The starting design is a 119-residue nanobody that sits against a mostly helical, acidic patch of a radical SAM core domain-containing protein from Triparma. The sequence used may be just one domain of that protein. All structures and outcomes here come from computer models, so experiments could show different effects on binding.

Target sequence: MIYLATSPLPPGLIYHLGRSLYVSLTNTSVGLPLLLSRGPSFVMPESSNFSKLPDGYSPKPDQIVSAVNQLWTSDEFDDTGVTFAGAGDPLLELDTLISSANLLKSTNPSKSLTFRVNTNGLFLSPSSLASSLSSASITQVTVALNYATPSEYDSNMSPPEPTSFKTVCEFIEAFVEHDGIDKVTATCVDNGRVDVERVRSFAVDDLGVDEFKVRTYFG

Starting nanobody: QVQLVESGGGLVQAGGSLRLSCAASGYLGNIKGYGWYRQAPGKERELVAGIMNVSGLTYYADSVKGRFTISRDNAKNTVYLQMNSLKPEDTAVYYCAASERKIREPDYWGQGTQVTVSS

Structure prediction before any mutation:
């Protein structure tokens, strides 16, 4: 075992925004990286302790669970769940994601845990994916939508073949429809070139998301 | 304020095909998707197929997957269910449904059309 209850946390594995804990599983993205979409001057708040995962480091469920449980022994952080996020897309590490959530539940049986994921939503077979996530109590998802038309989305988000604007729309609609998903949030970065209110109306009125958030662009 | 009218039901031999149609009218601006449900005698009404308006994403019950196809003609506000390789077990009243939120939680129903599959 390479860690102890009081040992330092692995670099890049966990960060926080306020009292909320965030877990990074990979630096790899599908399409435009979530943090890069925030603009060339975007940096996480210094207080978050955010850093990218070190090159060559691939977090394992036991390391993730140990680190999260260590932090949950203090009163500093919310201990009702974590958000899987980071510099990359956590859904690229689906086995690790699901195993970590299930181990956190089994090692914390007195807690009512809910997990969240931030993603570009550029994944095929979204209904089956929603079933897998919800079975592990990963029931809230935040999807980077950013644009409301195929031409704007495809030219700006760089979806890899065969994915496209249709892919993220299918992902969102499948998650909204799935009875095991409690909350779907769409986000839009206000980069001064997109009609944010059109994106909001599309996400809320057409795709049916539960929540829409606008993020600041740092130019 | 939404009306749904099914057509295309009838009697067909096992192995045959039918195409059901559902004409939607009224204020459709809040409709997120459509579904076909069926209810056999003595059984609960079950979702057979669904289609989402924006993406065209489809859902199918396992019992009909590969045999039934749902589709939509946006210009005509009409939803179709193409039923191929029909079995006697497919005998039921088929209902069109429209949903403002989730296909599995319909807000509007048609009156139904009978499909009978003889051996």
């Amino acid at each position: 075992m390479i860690y102890l209850a009081t040992s330092p946390l692995p670099p890049g594995l966990i960060y926080h925004l306020g009292r909320s804990l965030y877990v990074s599983l990979t630096n790899t993205s599908v399409g435009l990286p979530l943090l890069l979409s925030r603009g060339p001057s975007f940096v996480m708040p210094e207080s978050s302790n955010f850093s990218k995962l070190p090159d060559g480091y691939s977090p394992k469920p036991d390391q993730i669970v140990s680190a999260v449980n260590q932090l949950w022994t203090s009163d500093e952080f919310d201990d009702t769940g974590v958000t899987f996020a980071g510099a990359g897309d956590p859904l690229l590490e689906l086995d690790t994601l699901i195993s970590s959530a299930n181990l956190l539940k089994s090692t914390n049986p007195s807690k009512s845990l809910t997990f969240r994921v931030n993603t570009n939503g550029l994944f095929l077979s979204p209904s089956s994916l929603a079933s897998s996530l919800s079975s592990a109590s990963i029931t809230q998802v935040t999807v980077a939508l950013n644009y409301a038309t195929p031409s704007e989305y495809d030219s700006n988000m760089s979806p890899p073949e065969p994915t496209s604007f249709k892919t993220v729309c299918e992902f969102i609609e499948a998650f909204v429809e799935h009875d095991g998903i409690d909350k779907v949030t769409a986000t839009c970065v206000d980069n001064g070139r997109v009609d944010v209110e059109r994106v909001r109306s599309f996400a809320v009125d057409d795709l049916g998301v539960d929540e829409f958030k606008v993020r600041t662009y740092f130019g | 304020q939404v009306q749904l009218v099914e057509s295309g039901g009838g009697l067909v031999q096992a192995g045959g095909s039918l195409r059901l149609s559902c004409a939607a009218s009224g204020y459709l601006g809040n409709i997120k998707g459509y579904g076909w449900y069926r209810q056999a005698p003595g059984k609960e009404r079950e979702l057979v197929a669904g289609i989402m308006n924006v993406s065209g994403l489809t859902y199918y019950a396992d019992s009909v997957k590969g045999r039934f196809t749902i589709s939509r003609d946006n210009a005509k506000n009409t939803v179709y269910l193409q039923m191929n390789s029909l079995k006697p077990e497919d005998t039921a009243v088929y209902y069109c449904a429209a949903s403002e939120r989730k296909i599995r939680e319909p807000d509007y129903w048609g009156q139904g059309t009978q499909v009978t599959v003889s051996s």

Residues are numbered sequentially along each chain, with no antibody numbering scheme. All three of the nanobody's binding loops take part. In CDR1, Lys32 reaches the target's Asp205 and Asp206. In CDR2, Met52, Ser55 and Leu57 lie along the target helix that includes Glu170, Glu173 and Ala174, while Val54 rests against the target's Phe202, Asp206 and Leu207. In CDR3, Lys102, Ile103 and Arg104 gather around the target's Glu177.

Every mutation is made in the nanobody, and each design is compared with its parent, the best design up to that point.

Q: Leu57 in CDR2 lies against the target's Glu170 and Ala174. What happens with p.Leu57Asn?

A: The design comes out far behind in the prediction, and the parent stays. No dependable bound arrangement emerges. Asparagine is close to leucine in size but polar, so it is probably a poor cover for the methyl group of Ala174.

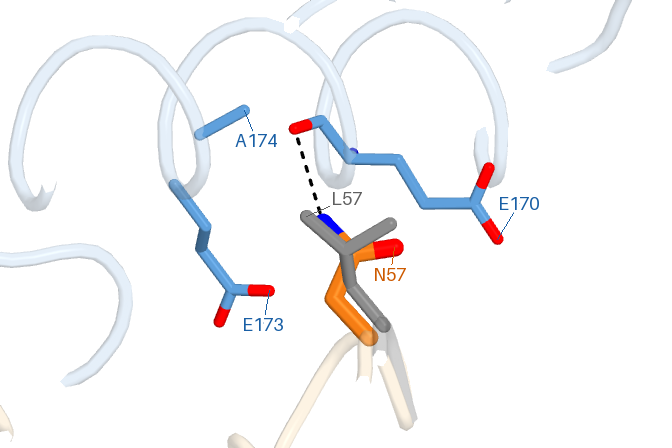
The p.Leu57Asn site, with the old side chain in gray, the new one in orange and the target's Glu170, Glu173 and Ala174 in blue. Only one of the repeated predictions is pictured each time, with dashes for its possible hydrogen bonds; only those that persist from model to model count as bonds in the text.

Q: Tyr59, also in CDR2, makes no consistent contact with the target. How does p.Tyr59Leu fare?

A: It comes out ahead in the prediction and becomes the parent. Leu59 settles against the target's Glu177. A glutamate has a short hydrocarbon stem beneath its charge, and contact with that stem may account for the gain in this setting.

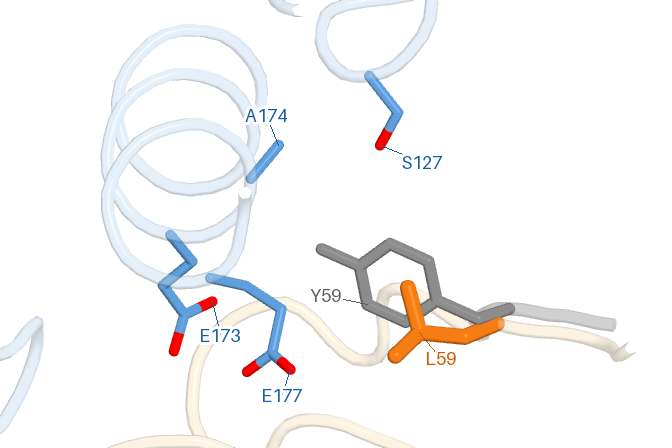
Close-up of p.Tyr59Leu with the target's Ser127, Glu173, Ala174 and Glu177.

Q: In this parent, Leu57 rests on the target's Ala174. What does p.Leu57Tyr do?

A: The prediction puts it behind, so leucine stays. Tyr57 touches the target's Pro126 and Glu170 as well as Ala174, yet the wider reach brings no benefit. A flat ring may fit this spot less snugly than leucine does.

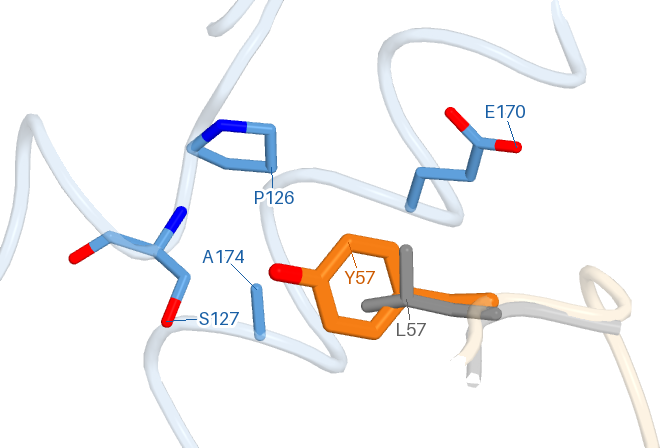
Close-up of p.Leu57Tyr with the target's Pro126, Ser127, Glu170 and Ala174.

Q: Lys102 in CDR3 leans on the target's Glu177. Where does p.Lys102Tyr leave the design?

A: Far behind the parent in the prediction, with no reliable placement on the target. The mutation is dropped. The target's Glu177, Asp179 and Asp210 make this neighbourhood negative, and a bulky neutral ring likely suits it much less than a flexible, positive chain.

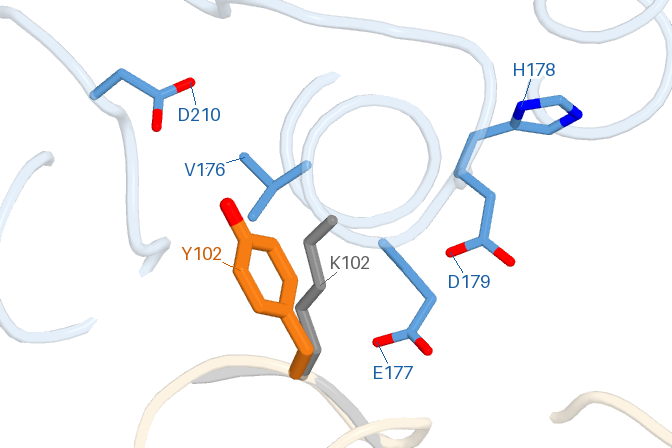
The p.Lys102Tyr variant laid onto the parent's pose, with the target's Val176, Glu177, His178, Asp179 and Asp210.

Q: Asn53 in CDR2 has no lasting contact with the target. What comes of p.Asn53Lys?

A: This design comes out ahead in the prediction and takes over as parent, carrying Leu59 with it. Lys53 only grazes the target's Glu173, so direct contact explains little. Extra positive charge near an acidic surface is a plausible reason, since opposite charges attract without touching.

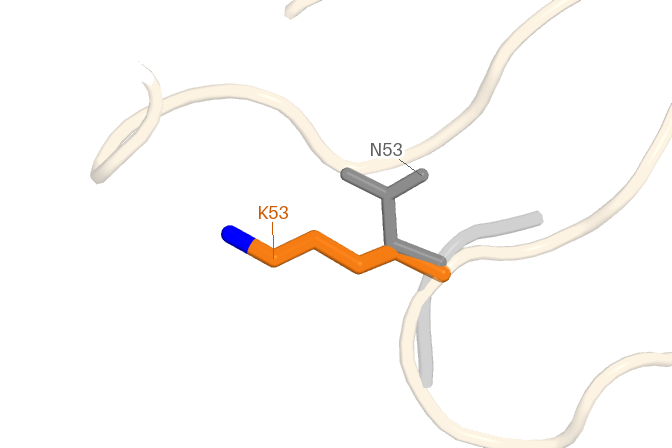
Close-up of p.Asn53Lys, with no target residue near enough to be drawn.

Q: Met52 in CDR2 now lies across the target's Glu173 and Glu177. How does p.Met52Leu compare?

A: It falls far behind in the prediction and is not kept. Leu52 still meets Glu173 but no longer reaches Glu177. The position seems to need a long, flexible side chain that spans both glutamates, and leucine is shorter and branched.

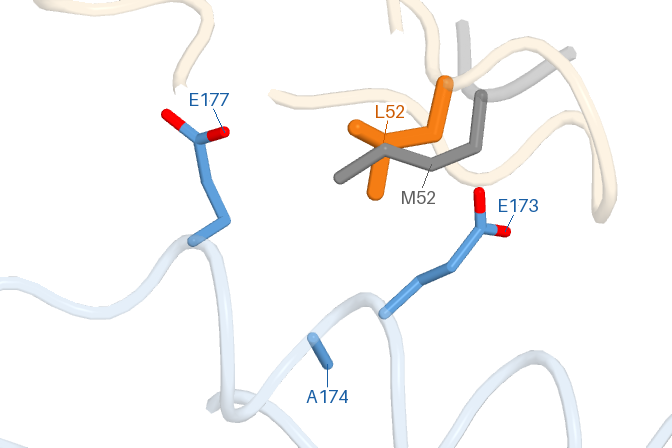
Close-up of p.Met52Leu with the target's Glu173, Ala174 and Glu177.

Q: Arg104 in CDR3 forms a backbone hydrogen bond and a salt bridge with the target's Glu177. What follows from p.Arg104Trp?

A: The design lands far behind in the prediction, leaving the parent in place. The model cannot position it with confidence. Tryptophan cannot form the salt bridge, and its bulk may also disturb the loop shape that presents the backbone to Glu177.

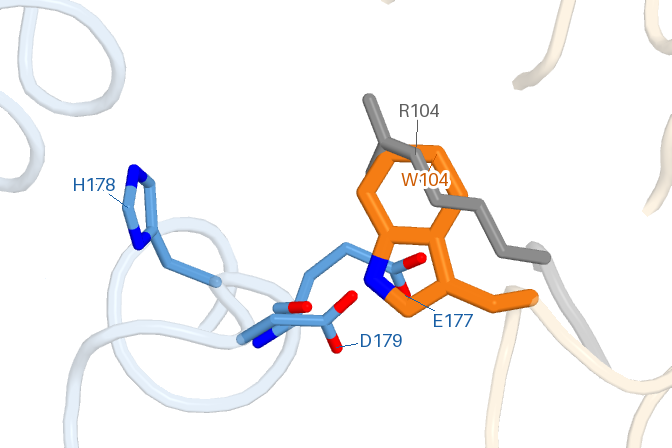
The p.Arg104Trp variant laid onto the parent's pose, with the target's Glu177, His178 and Asp179.

Q: Ser55 in CDR2 sits against the target's Cys169 and Glu170, and hydrogen bonds to Glu173 through both backbone and side chain. What is the effect of p.Ser55Ile?

A: Isoleucine comes out far behind in the prediction, and serine remains. The bound arrangement becomes uncertain. The mutation removes the hydroxyl that bonds to Glu173, and it probably crowds a place where the loop runs close to the helix.

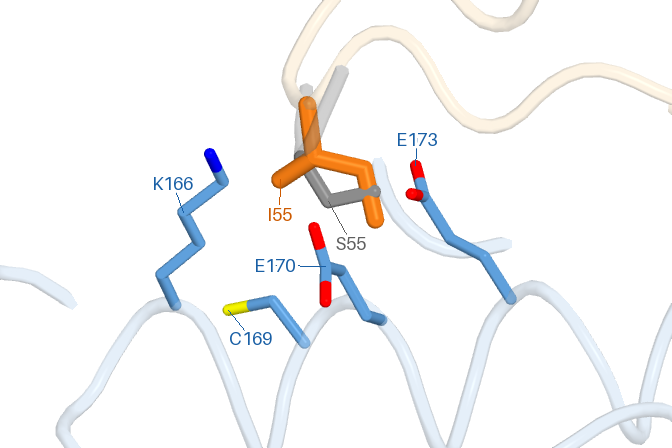
Close-up of p.Ser55Ile with the target's Lys166, Cys169, Glu170 and Glu173.

Q: Leu57 is in contact with the target's Glu170 and Ala174. How does p.Leu57Ile turn out?

A: The prediction places it far behind, without a trustworthy pose, and the parent is unchanged. Isoleucine has the same atoms as leucine but branches closer to the backbone. Together with the asparagine and tyrosine designs, this suggests that the site depends on shape as well as hydrophobic character.

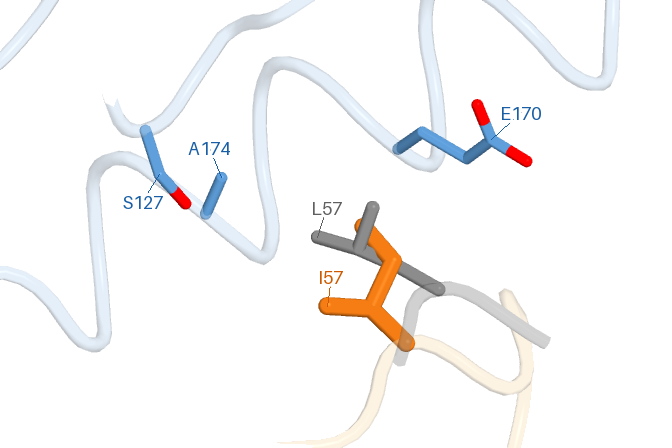
Close-up of p.Leu57Ile with the target's Ser127, Glu170 and Ala174.

Q: Leu59 rests on the target's Glu177. What does p.Leu59Met bring?

A: The two designs come out about level in the prediction, so Leu59 is retained. Met59 lies against Glu177 too. Either hydrophobic chain can apparently supply this contact.

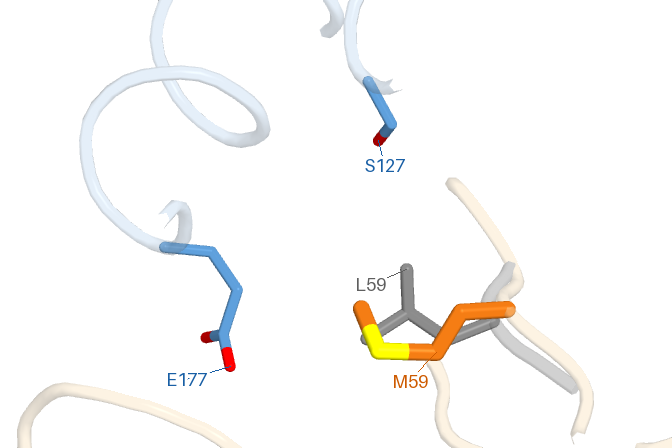
Close-up of p.Leu59Met with the target's Ser127 and Glu177.

Q: Met52 spans the target's Glu173 and Glu177. What happens with p.Met52Arg?

A: The design comes out far ahead in the prediction and is the new parent, keeping Lys53 and Leu59. Arg52 still lies along Glu173, forms salt bridges with both glutamates, and hydrogen bonds to the backbone of the target's Leu207. Arginine likely succeeds by offering the reach that leucine lacks, with a positive tip that complements the acids.

Other contacts shift as well. The nanobody's Lys53 gains a salt bridge with the target's Asp206, and Val54 gains contact with the target's Cys169 and a backbone hydrogen bond to Glu173. Meanwhile, the nanobody's Arg104 gives up its salt bridge with Glu177.

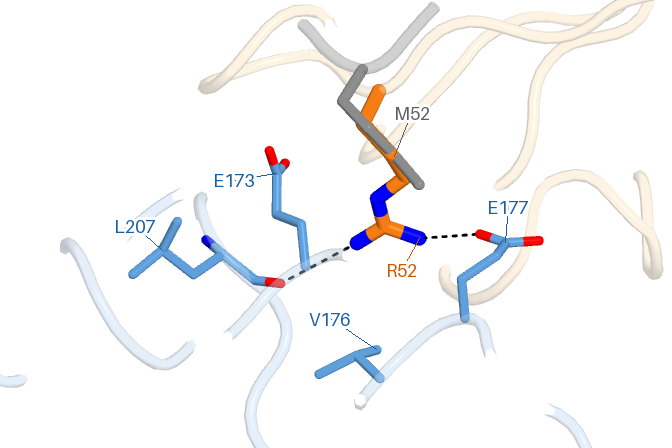
Close-up of p.Met52Arg with the target's Glu173, Val176, Glu177 and Leu207.

Q: Lys32 in CDR1 hydrogen bonds to the backbone of the target's Asp205 and lies against Asp205, Asp206 and Gly208. How does p.Lys32His fare?

A: It trails far behind in the prediction and is set aside. His32 bonds to the backbone of the target's Val204 and Asp205 and still touches Gly208, but it no longer packs against the two aspartates. Histidine is shorter and mostly uncharged at neutral pH, so the added hydrogen bond probably cannot make up for lysine's reach and charge.

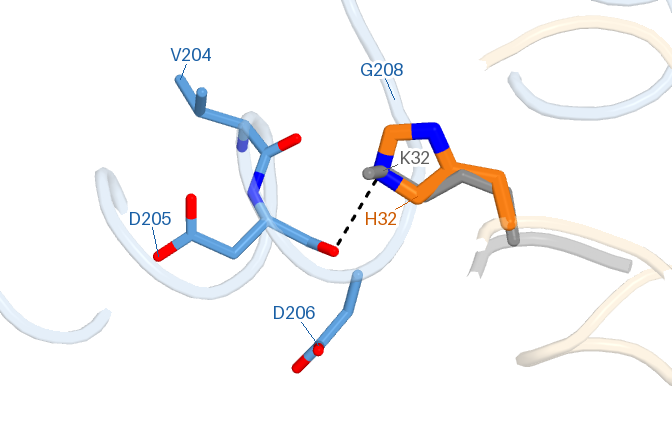
Close-up of p.Lys32His with the target's Val204, Asp205, Asp206 and Gly208.

Q: Gly29 in CDR1 just brushes the target's Asp205. What does p.Gly29Tyr do?

A: The prediction shows essentially no change, and the parent keeps its glycine. Tyr29 rests on Asp205 and hydrogen bonds to it and to the target's Ser201. These contacts give no net gain, perhaps because bonds at the edge of an interface largely replace bonds to water.

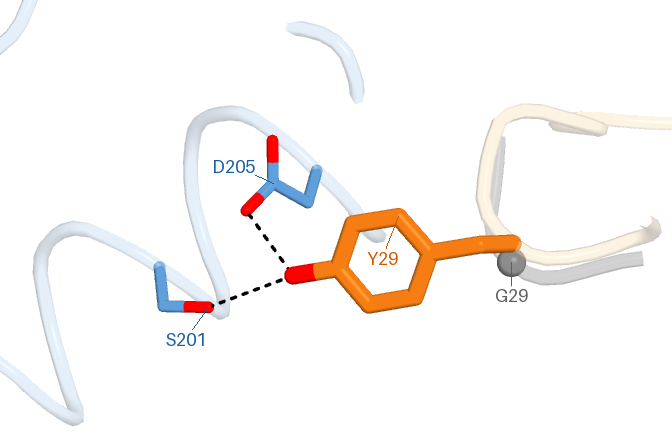
Close-up of p.Gly29Tyr with the target's Ser201 and Asp205.

Q: Lys102 now forms a salt bridge with the target's Asp179 while leaning on Glu177. What is the result of p.Lys102Pro?

A: Proline leaves the design far behind in the prediction, with no well-defined position on the target, so lysine stays. Like tyrosine before it, proline removes a positive charge from an acidic neighbourhood. Its ring also restricts the backbone, which may distort CDR3.

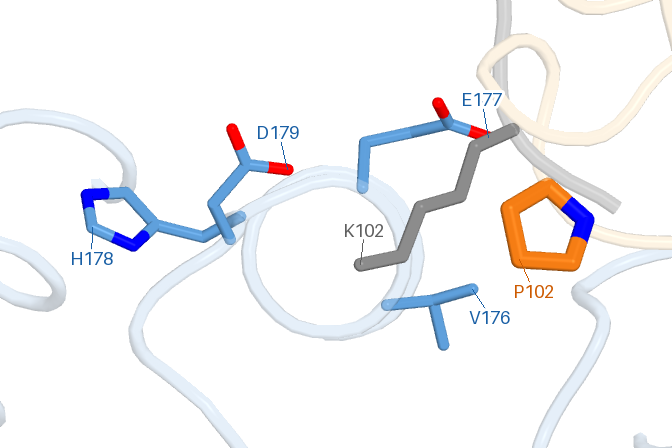
Close-up of p.Lys102Pro with the target's Val176, Glu177, His178 and Asp179.

Q: Gly56 in CDR2 makes only glancing contact with the target's Glu173. How does p.Gly56Ile compare?

A: It comes out behind in the prediction and is not carried forward. Ile56 has the same faint contact, so the interface offers no explanation. Glycine may allow a backbone turn that isoleucine adopts poorly.

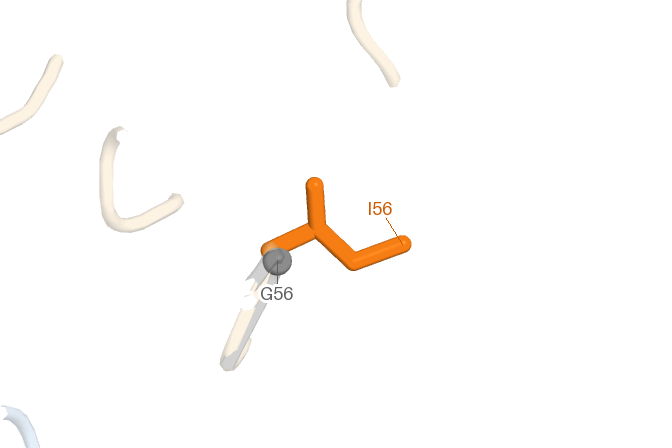
Close-up of p.Gly56Ile, with no target residue near enough to be drawn.

Q: Leu59 continues to lie against the target's Glu177. What happens when p.Leu59Tyr restores the starting residue?

A: The design comes out roughly even with the parent in the prediction, and Leu59 stays. Tyr59 now touches Glu177, which it did not do consistently at the start. Leucine's earlier advantage therefore seems to depend on its surroundings: with Arg52 and Lys53 present, tyrosine serves about as well.

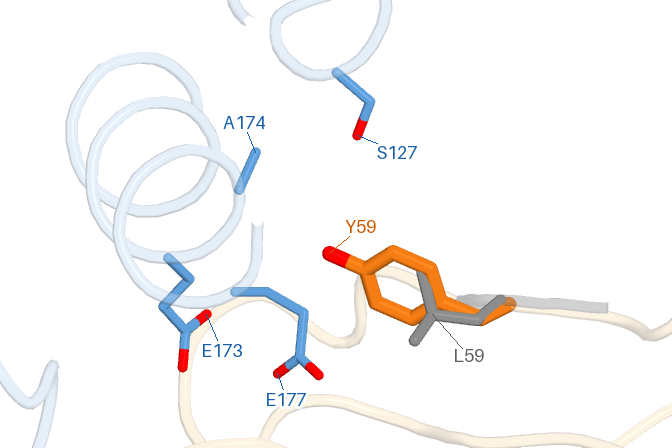
Close-up of p.Leu59Tyr with the target's Ser127, Glu173, Ala174 and Glu177.

The best design overall combines p.Met52Arg, p.Asn53Lys and p.Tyr59Leu, all in CDR2. It comes out far ahead of the starting nanobody in the prediction, and its interface is modelled with confidence.

Final nanobody: QVQLVESGGGLVQAGGSLRLSCAASGYLGNIKGYGWYRQAPGKERELVAGIRKVSGLTLYADSVKGRFTISRDNAKNTVYLQMNSLKPEDTAVYYCAASERKIREPDYWGQGTQVTVSS

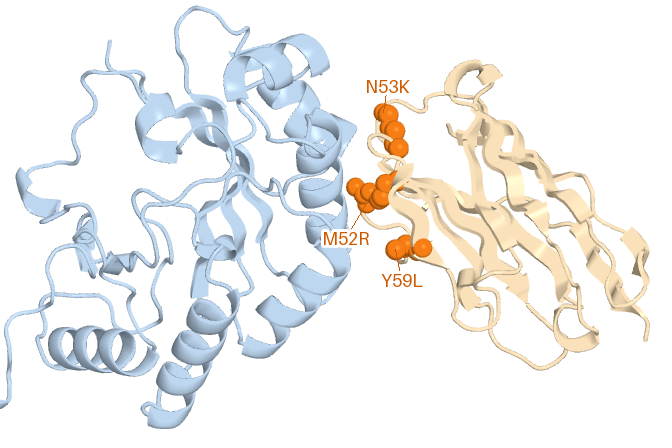
The whole final complex, with the target in pale blue, the nanobody in pale orange and the side chains that differ from the start as orange spheres.

Against this target, the predictions favor long, positive side chains placed where they can reach its acidic residues. The nanobody's Arg52 bridges the target's Glu173 and Glu177, Lys53 pairs with Asp206, Lys102 pairs with Asp179, and Lys32 lies along Asp205 and Asp206. Arginine is also preferred to tryptophan at 104, where the backbone joins that of Ile103 in bonding to the target's Glu177.

Between these charges, the predictions favor a close fit from CDR2: a small hydrogen-bonding serine at 55, glycine at 56, and leucine at 57 over the target's Ala174. The nanobody's Val54 stays against the target's Phe202 and Leu207, though no alternative is tested there. Position 59 is more forgiving, accepting leucine, methionine or, in the later setting, tyrosine, and a tyrosine at 29 makes little difference.

The changes to avoid, going by the predictions, are replacing the positive residues at 32, 102 or 104 with neutral rings, shortening the side chain at 52, adding bulk at 55 or 56, and altering the shape or polarity of 57. Extra contacts alone do not improve a design here unless charge and shape also suit the site.